Designing an antibody Fv against a bacterial DUF4314 domain-containing protein

How does an antibody grip a surface crowded with carboxylates? This site on a bacterial DUF4314 domain-containing protein mixes aspartates and glutamates with an arginine and several hydrophobic side chains. A binder has to cover the greasy parts while offering partners to the charges it pulls away from water.

Target sequence: MSNKTSKFRPGDIVRVLNGVRDPDFQANIGGWSGKVEEVDLIEDGSWLYTIVWDQDTLSVAGDDYESECERNNLDFERIYLEEKDLELIIISGSDNNDSFLA

Starting Fv: VH: EVQLQESGPSLVKPSQTLSLTCSVTGDSITNGKWSWIRKFPGNKLEYMGYISSGGSTNYHPSLKSRISITRDTSKNQYYLQLNSVTTEDTATYYCARPSLQYWGQGTSVTVSS VL: DIVLTQSPATLSVTPGDSVSLSCRASQSVRIFLHWYQQKSHESPRLLIKYISYSLSGIPSRFSGSGSGTDFTLSINSVETEDFGMYFCQQKRFKPSTFGGGTKLEIK

This is the structural model for those sequences.
Amino acid sequence: MSNKTSKFRPGDIVRVLNGVRDPDFQANIGGWSGKVEEVDLIEDGSWLYTIVWDQDTLSVAGDDYESECERNNLDFERIYLEEKDLELIIISGSDNNDSFLA
Amino acid sequence: EVQLQESGPSLVKPSQTLSLTCSVTGDSITNGKWSWIRKFPGNKLEYMGYISSGGSTNYHPSLKSRISITRDTSKNQYYLQLNSVTTEDTATYYCARPSLQYWGQGTSVTVSS
Amino acid sequence: DIVLTQSPATLSVTPGDSVSLSCRASQSVRIFLHWYQQKSHESPRLLIKYISYSLSGIPSRFSGSGSGTDFTLSINSVETEDFGMYFCQQKRFKPSTFGGGTKLEIK
Repeated sequence: MSNKTSKFRPGDIVRVLNGVRDPDFQANIGGWSGKVEEVDLIEDGSWLYTIVWDQDTLSVAGDDYESECERNNLDFERIYLEEKDLELIIISGSDNNDSFLA
Repeated sequence: EVQLQESGPSLVKPSQTLSLTCSVTGDSITNGKWSWIRKFPGNKLEYMGYISSGGSTNYHPSLKSRISITRDTSKNQYYLQLNSVTTEDTATYYCARPSLQYWGQGTSVTVSS
Repeated sequence: DIVLTQSPATLSVTPGDSVSLSCRASQSVRIFLHWYQQKSHESPRLLIKYISYSLSGIPSRFSGSGSGTDFTLSINSVETEDFGMYFCQQKRFKPSTFGGGTKLEIK
């Protein structure tokens, strides 16, 4: 993979693959979904994705996840994940609503 | 290209409210995070807070009781309001685009009697 | 809050010298460490993000390295245009914080 082209682009809707855990809390985040906000190339040539969680995901994560993030001074609305942890999905009719998940 | 420009008073009296405007061109303020950052005399930088794409805000804990960041999407502007200012709020105030790659020119604000 | 300690506070050099600027975090910020340059009467300029990724248009003489809590900005063969302030920033934890800065000045 020597190409500098990312698999996902800002605005894409992605889902976290099964078995993936939050890098800060080790919480199970498999199946969580959101919109790609930023895409950055980092030191080893890999892509880092900033993902804003959608409303369904925030509902599933619940108050416990939000409280844990706040206790640890972390942003509960978004996460940074690598390309290998994500898959592209298409969610009809949800694109305009994703900006309101926070 | 994205451009940000701060505007507002250069002098504010203690106990008053500091109000600043960031006018944005080249992108919609409903995309990404839009921040306020200030630089104190002595070259110390402080990340004051942001307004997210969805309109939610995040504030520095030390400012939380007196800061407000709001926006007007029809004008493509976002705003800083800092209540009950003291001379310690004297600084250059910047508005900035997410990732901090784009910055306004900065506006110098002095808090003095 | 995460404290970023930059050293030295002032670094006096002759153009052509190579230098290293240090940033140490009070706890691990993983890869979420960025470097800014600010020249007199200018806005900050993002040089390096995520430890070592140089933005488009940044001269190749700037490079970043480090991990976790210890980070370095290197300037190979300082040019006269490089004098000014350099700040590190962490974005792992809220609030995002900056280091106290290193002033790079002409000897």

All structures and binding outcomes here come from computation, and none has been measured. Numbering runs sequentially along each chain. Binder residues carry VH or VL, and unprefixed residues belong to the target. Each round modifies the reference, the best design so far, which is initially the starting Fv.

Round 1. VH Gly54 has no steady target contact, while VL Arg92 forms a salt bridge with Asp24. Is VH Gly54Leu with VL Arg92Asn a help, a hindrance, or neither for binding? Prediction: A hindrance. No reliable bound arrangement emerges. Removing a positive partner for Asp24 is a plausible cause, though the added leucine could also matter.

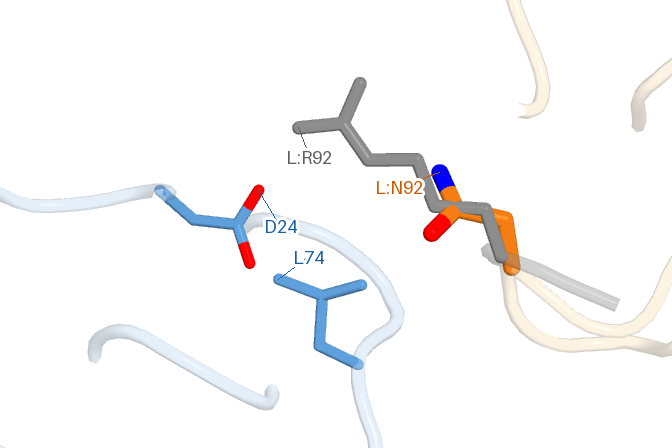
VL Arg92Asn is shown with the old side chain in gray, the new one in orange, and target Asp24 and Leu74 in blue. In every panel, a dashed line is a polar contact in that particular model; the text follows the consensus of the predictions, so the two can differ.

Round 2. VH Ser99 grazes Glu38, and VL Arg92 pairs with Asp24. Following VH Ser99Tyr and VL Arg92Trp, how does the binder compare with the reference? Prediction: It binds worse. Its placement is uncertain. Tryptophan cannot replace arginine's charge, and either new ring might crowd the interface.

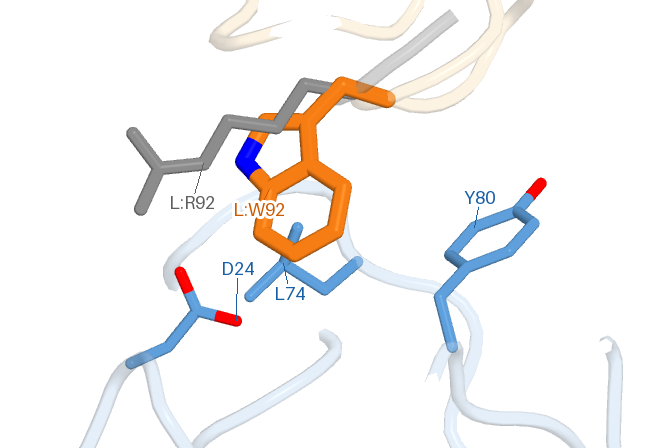
VL Arg92Trp is shown with target Asp24, Leu74 and Tyr80.

Round 3. VH Ser56 hydrogen-bonds to Glu77, and VH Ser99 lies at the edge of Glu38. Is the VH Ser56Gln, VH Ser99Asn variant an improvement? Prediction: No, it is a step backward. The complex is too uncertain to read. Both amides can form hydrogen bonds, so their extra length may be the difficulty.

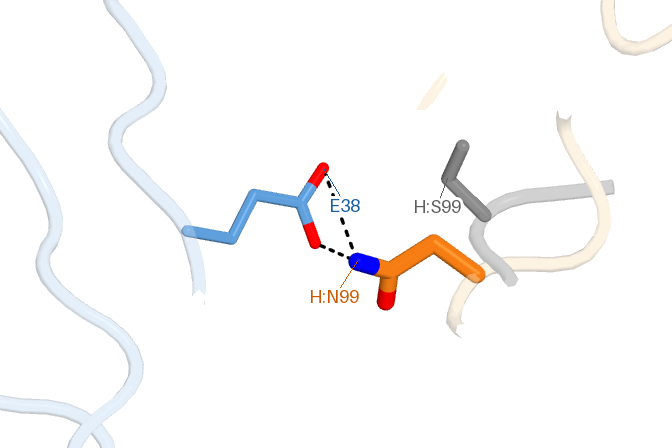
VH Ser99Asn is shown with target Glu38.

Round 4. VL Phe32, in CDR-L1, rests against Tyr80. Is complex formation favoured or disfavoured by VL Phe32Val? Prediction: Disfavoured. No dependable binding geometry results. This lone substitution isolates the value of the phenylalanine: valine is probably too short to reproduce its contact with the tyrosine ring.

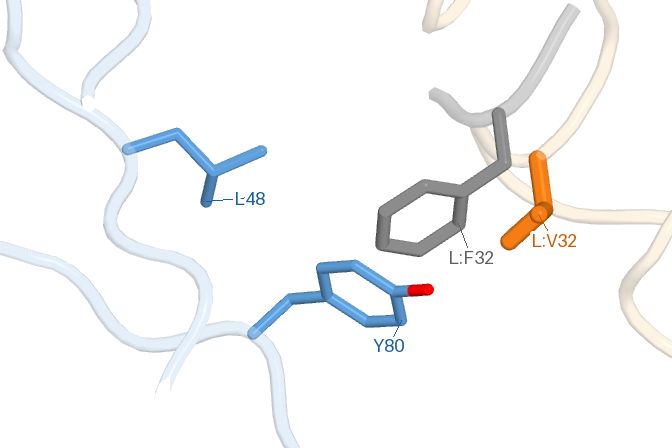
VL Phe32Val is shown with target Leu48 and Tyr80.

Round 5. VL Phe32 meets Tyr80, while VL Ser52 brushes Glu43. What is the verdict on VL Phe32Val with VL Ser52Asp: help, hindrance, or neither? Prediction: A hindrance. The Fv finds no convincing position. Aspartate fails to rescue the valine variant and may add repulsion from Glu43.

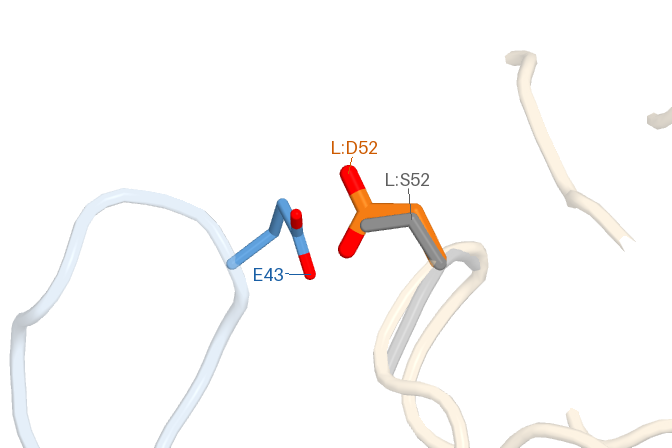
VL Ser52Asp is shown with target Glu43.

Round 6. VH Ser52 just reaches Arg78, and VL Phe93 lies against Asn73 and Leu74. After VH Ser52Tyr and VL Phe93Ile, how does binding compare? Prediction: It is worse than the reference's. The new contacts cannot be trusted. Isoleucine may cover that target loop less well than a flat ring, or tyrosine may crowd Arg78.

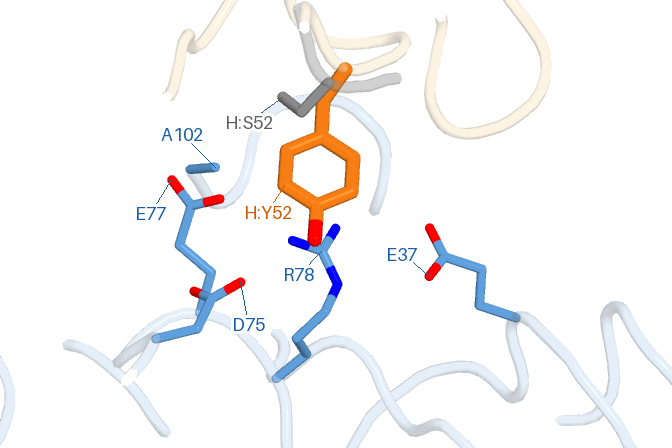
VH Ser52Tyr is shown, with the variant laid onto the earlier design's pose, alongside target Glu37, Asp75, Glu77, Arg78 and Ala102.

Round 7. VH Ser52 skims Arg78, while VL Arg30 makes a salt bridge to Asp24. Does VH Ser52Asp with VL Arg30Leu improve on the reference? Prediction: No, it is a setback. No clear binding mode appears. Any attraction between the new aspartate and Arg78 may be outweighed by nearby Glu77 or by the loss of a partner for Asp24.

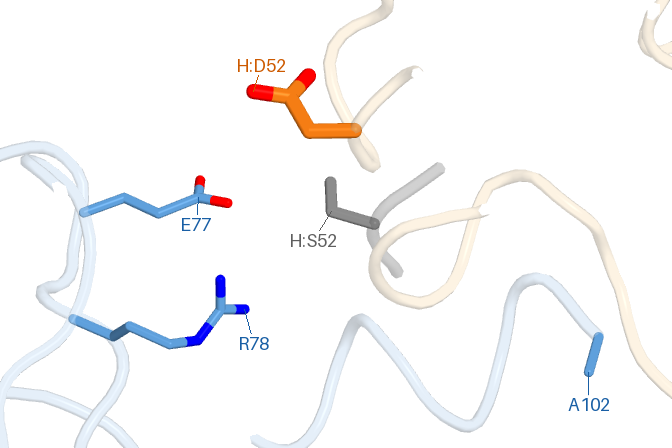
VH Ser52Asp is shown with target Glu77, Arg78 and Ala102.

Round 8. VH Lys33, in CDR-H1, presses against Arg78 despite their like charges, and VH Pro98, in CDR-H3, grazes Glu38. Is complex formation favoured or disfavoured by VH Lys33Arg with VH Pro98Ser? Prediction: Favoured. VH Arg33 stays against Arg78 but adds salt bridges to Asp75 and Glu77. VH Ser98 has no steady contact, and VH Tyr50 loses its hydrogen bond to Asp75. Arginine's broad charged group plausibly explains the gain, though removing proline could also relax the loop. Both substitutions enter the reference.

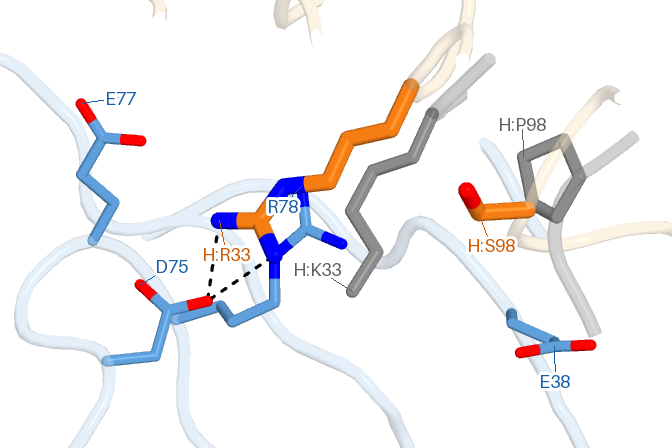
VH Lys33Arg and VH Pro98Ser are shown with target Glu38, Asp75, Glu77 and Arg78.

Round 9. VH Gly32 scarcely meets Glu37, while VL Tyr50 covers Asp40, Ile42 and Leu48. Is VH Gly32Leu with VL Tyr50Phe a help, a hindrance, or neither? Prediction: A large hindrance. The Fv cannot be placed reliably. Phenylalanine keeps the ring, so the missing hydroxyl or the bulk replacing glycine may be responsible.

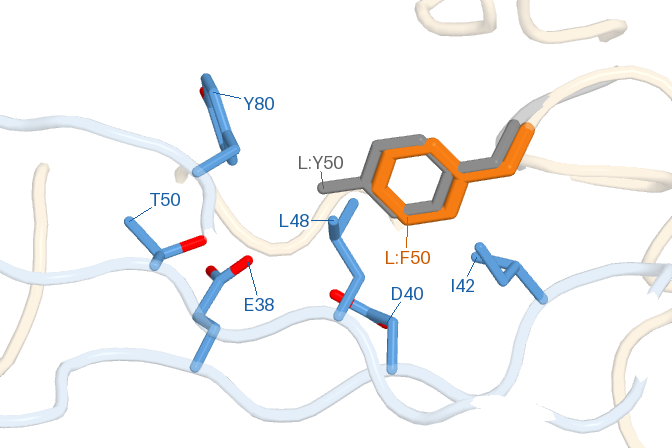
VL Tyr50Phe is shown with target Glu38, Asp40, Ile42, Leu48, Thr50 and Tyr80.

Round 10. VH Ser99 brushes Glu38, and VL Phe32 leans on Tyr80. Following VH Ser99Pro and VL Phe32Gln, how does the binder compare? Prediction: It binds far worse than the reference. Its orientation is unresolved. Losing the ring probably hurts, as with valine, and proline may also distort CDR-H3.

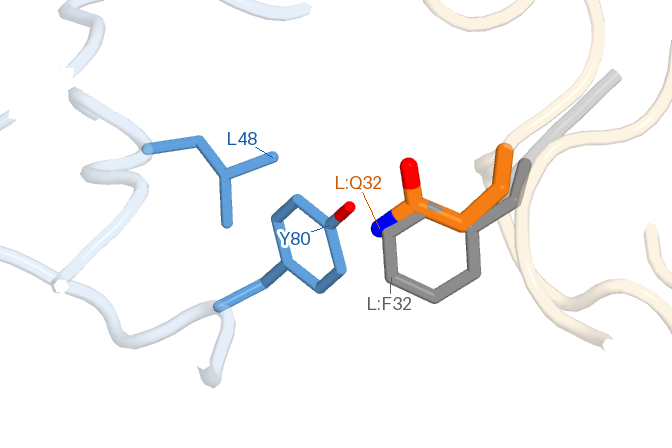
VL Phe32Gln is shown with target Leu48 and Tyr80.

Round 11. VL Phe32 contacts Tyr80, and VL Phe93 contacts Asn73 and Leu74. Is the VL Phe32Trp, VL Phe93Trp variant an improvement? Prediction: No, it is a long step backward. No trustworthy complex emerges. Aromatic character alone seems insufficient, and at least one position may lack room for tryptophan.

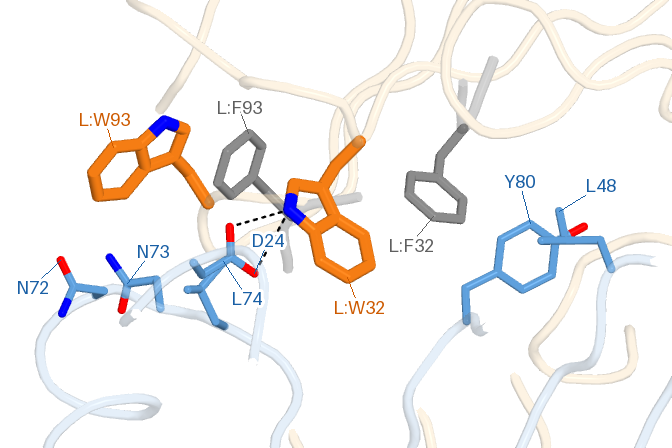
VL Phe93Trp and VL Phe32Trp are shown with target Asp24, Leu48, Asn72, Asn73, Leu74 and Tyr80.

Round 12. VL Tyr53, in CDR-L2, rests on Leu41, while VL Lys91, in CDR-L3, has no lasting target contact. Is complex formation favoured or disfavoured by VL Tyr53His with VL Lys91Asp? Prediction: Favoured. VL His53 stays against Leu41 and hydrogen-bonds to its backbone, while VL Asp91 only grazes Tyr80. VH Tyr50 gains hydrogen bonds to Asp75 and Arg78, and VH Ser99 to Glu38, although VH Arg33 loses its salt bridges. Histidine's ring nitrogen may suit that strand's backbone, but removing an unpartnered lysine could help too. Both substitutions carry forward.

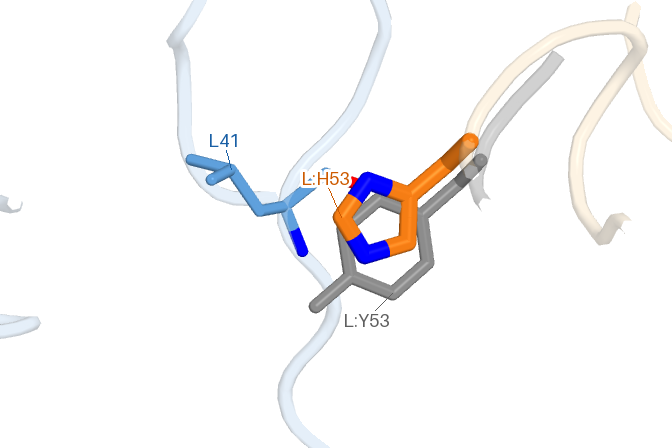
VL Tyr53His is shown with target Leu41.

Round 13. In CDR-H1, VH Asn31 makes no consistent contact and VH Gly32 just reaches Glu37. Does VH Asn31Ser with VH Gly32Asp help binding, hinder it, or neither? Prediction: It hinders. VH Ser31 remains unengaged, while VH Asp32 sits near Glu37 and probably repels it. VH Arg33 regains its bridge to Asp75, but VH Tyr50 loses its hydrogen bond to Arg78.

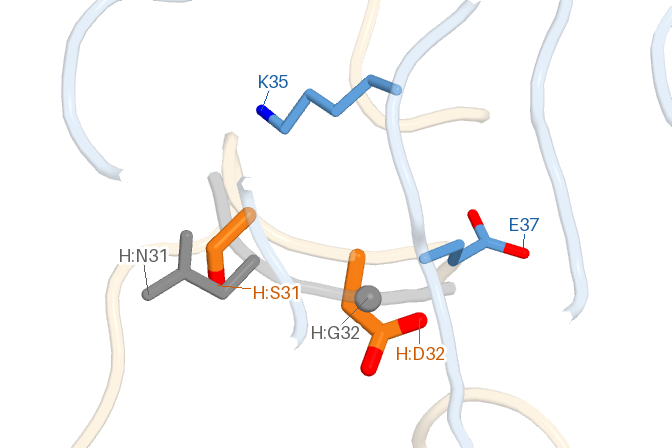
VH Gly32Asp and VH Asn31Ser are shown with target Lys35 and Glu37.

Round 14. VH Ser98 lightly touches Glu38, and VL Tyr50 lies across Asp40, Ile42 and Leu48. After VH Ser98Gly and VL Tyr50Pro, how does binding compare? Prediction: It is far worse than the reference's. The Fv shifts, leaving VL Pro50 grazing Tyr80 and VH Gly98 grazing Glu37 and Glu38. New contacts include a salt bridge from VL Asp91 to Arg78, but VH Tyr50 and VH Ser56 lose their hydrogen bonds. Uncovering the hydrophobic patch is a likely cost, and either substitution could reshape its loop.

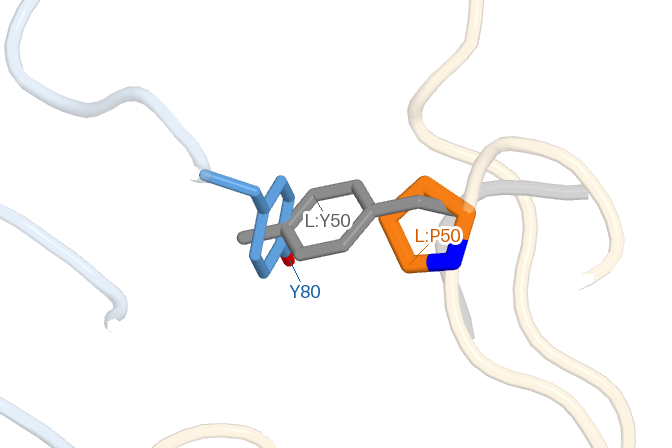
VL Tyr50Pro is shown with target Tyr80, the old binder laid onto the new pose.

Round 15. VL Lys94, in CDR-L3, forms a salt bridge with Glu70, touches Leu74 and Asp75, and shares a backbone-to-backbone hydrogen bond with Asn73. Is VL Lys94Arg an improvement? Prediction: Yes, an improvement. Arginine keeps the backbone bond and the Asp75 contact, and its salt bridge goes to Asp75 instead. VH Arg33 also pairs with Asp75 again and VH Ser98 hydrogen-bonds to Glu38, while VH Tyr50 loses its bonds to Asp75 and Arg78. With charge unchanged, arginine's reach and shape probably make the difference. This variant becomes the reference.

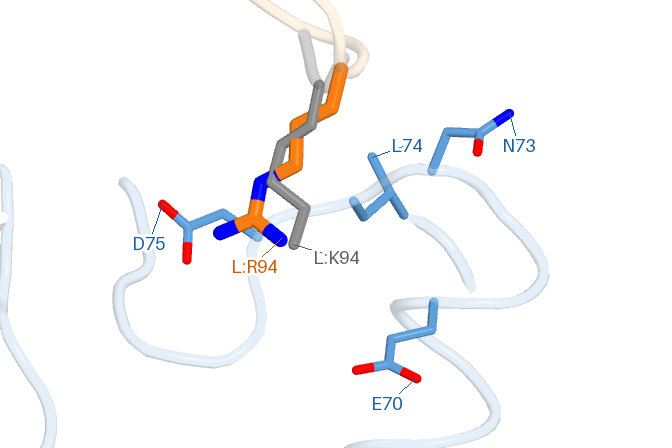
VL Lys94Arg is shown with target Glu70, Asn73, Leu74 and Asp75.

Round 16. VL Phe93 covers Asn73 and Leu74, while VL Arg94 holds Asp75 and the Asn73 backbone. Is complex formation favoured or disfavoured by VL Phe93Asn with VL Arg94Thr? Prediction: Strongly disfavoured. No credible bound position is found. Removing both ring and charge probably loosens the hold of CDR-L3 on this target loop.

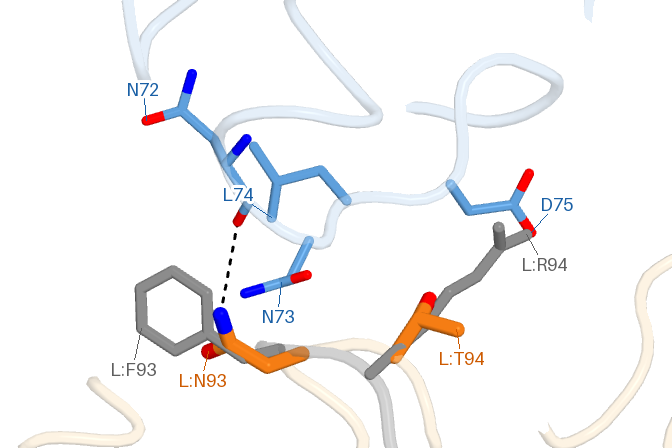
VL Arg94Thr and VL Phe93Asn are shown with target Asn72, Asn73, Leu74 and Asp75.

Round 17. VH Ser99 hydrogen-bonds to Glu38, and VL Arg94 engages Asp75 and the Asn73 backbone. Is VH Ser99Asn with VL Arg94Gln a help, a hindrance, or neither? Prediction: A large hindrance. VL Gln94 keeps the backbone bond and stays against Asp75, but offers a hydrogen bond in place of the salt bridge. VH Asn99 only brushes Glu38 and Asp40. Poorer pairing with either Asp75 or Glu38 could explain the loss, even though VH Tyr50 regains its bond to Asp75.

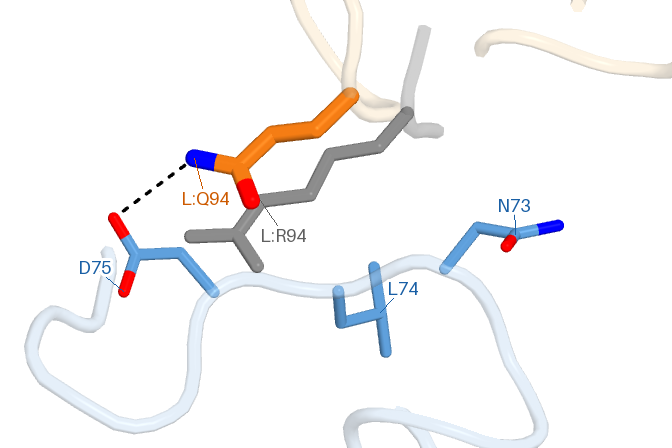
VL Arg94Gln is shown with target Asn73, Leu74 and Asp75.

Which design is best overall? It is the round 15 reference, carrying VH Lys33Arg, VH Pro98Ser, VL Tyr53His, VL Lys91Asp and VL Lys94Arg. It is predicted to bind far better than the starting Fv, with moderate confidence in the modelled interface.

Final Fv: VH: EVQLQESGPSLVKPSQTLSLTCSVTGDSITNGRWSWIRKFPGNKLEYMGYISSGGSTNYHPSLKSRISITRDTSKNQYYLQLNSVTTEDTATYYCARSSLQYWGQGTSVTVSS VL: DIVLTQSPATLSVTPGDSVSLSCRASQSVRIFLHWYQQKSHESPRLLIKYISHSLSGIPSRFSGSGSGTDFTLSINSVETEDFGMYFCQQDRFRPSTFGGGTKLEIK

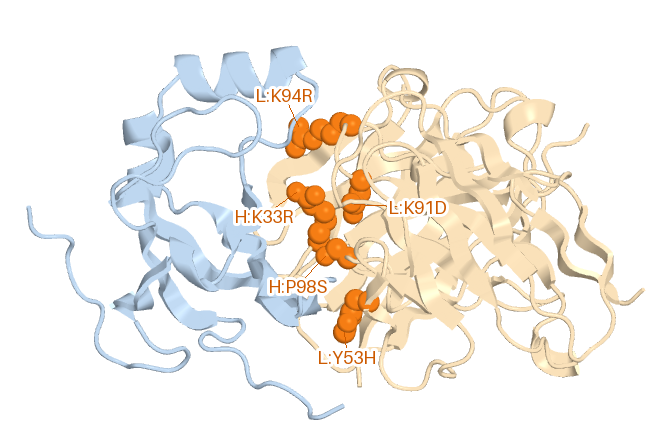
The whole final complex is shown with the target in pale blue, the binder in pale orange, and side chains that differ from the start as orange spheres.

What does this target want from a binder? The predictions favour well-placed positive charges: VL Arg30 and VL Arg92 at Asp24, framework VL Lys49 at Glu38 and Asp40, and VH Arg33 and VL Arg94 at Asp75. Only at VL 94 is the advantage of arginine over lysine isolated. Placement seems to matter more than net charge, since an improved variant includes VL Lys91Asp.

They also favour fitted rings over the hydrophobic parts: VL Phe32 on Tyr80, VL Tyr50 on Ile42 and Leu48, VL Phe93 on Leu74, and VL His53 on Leu41, where it also bonds to the backbone. Small serines at VH 56, VH 98 and VH 99 supply hydrogen bonds to Glu77 and Glu38.

What should be avoided? The predictions argue against stripping arginines from Asp24 or Asp75, removing or enlarging the phenylalanine rings, replacing VL Tyr50 or VH Ser99, and putting bulk or negative charge at VH 32. Apart from VL Phe32Val, these warnings rest on paired substitutions, so each position's share remains an inference.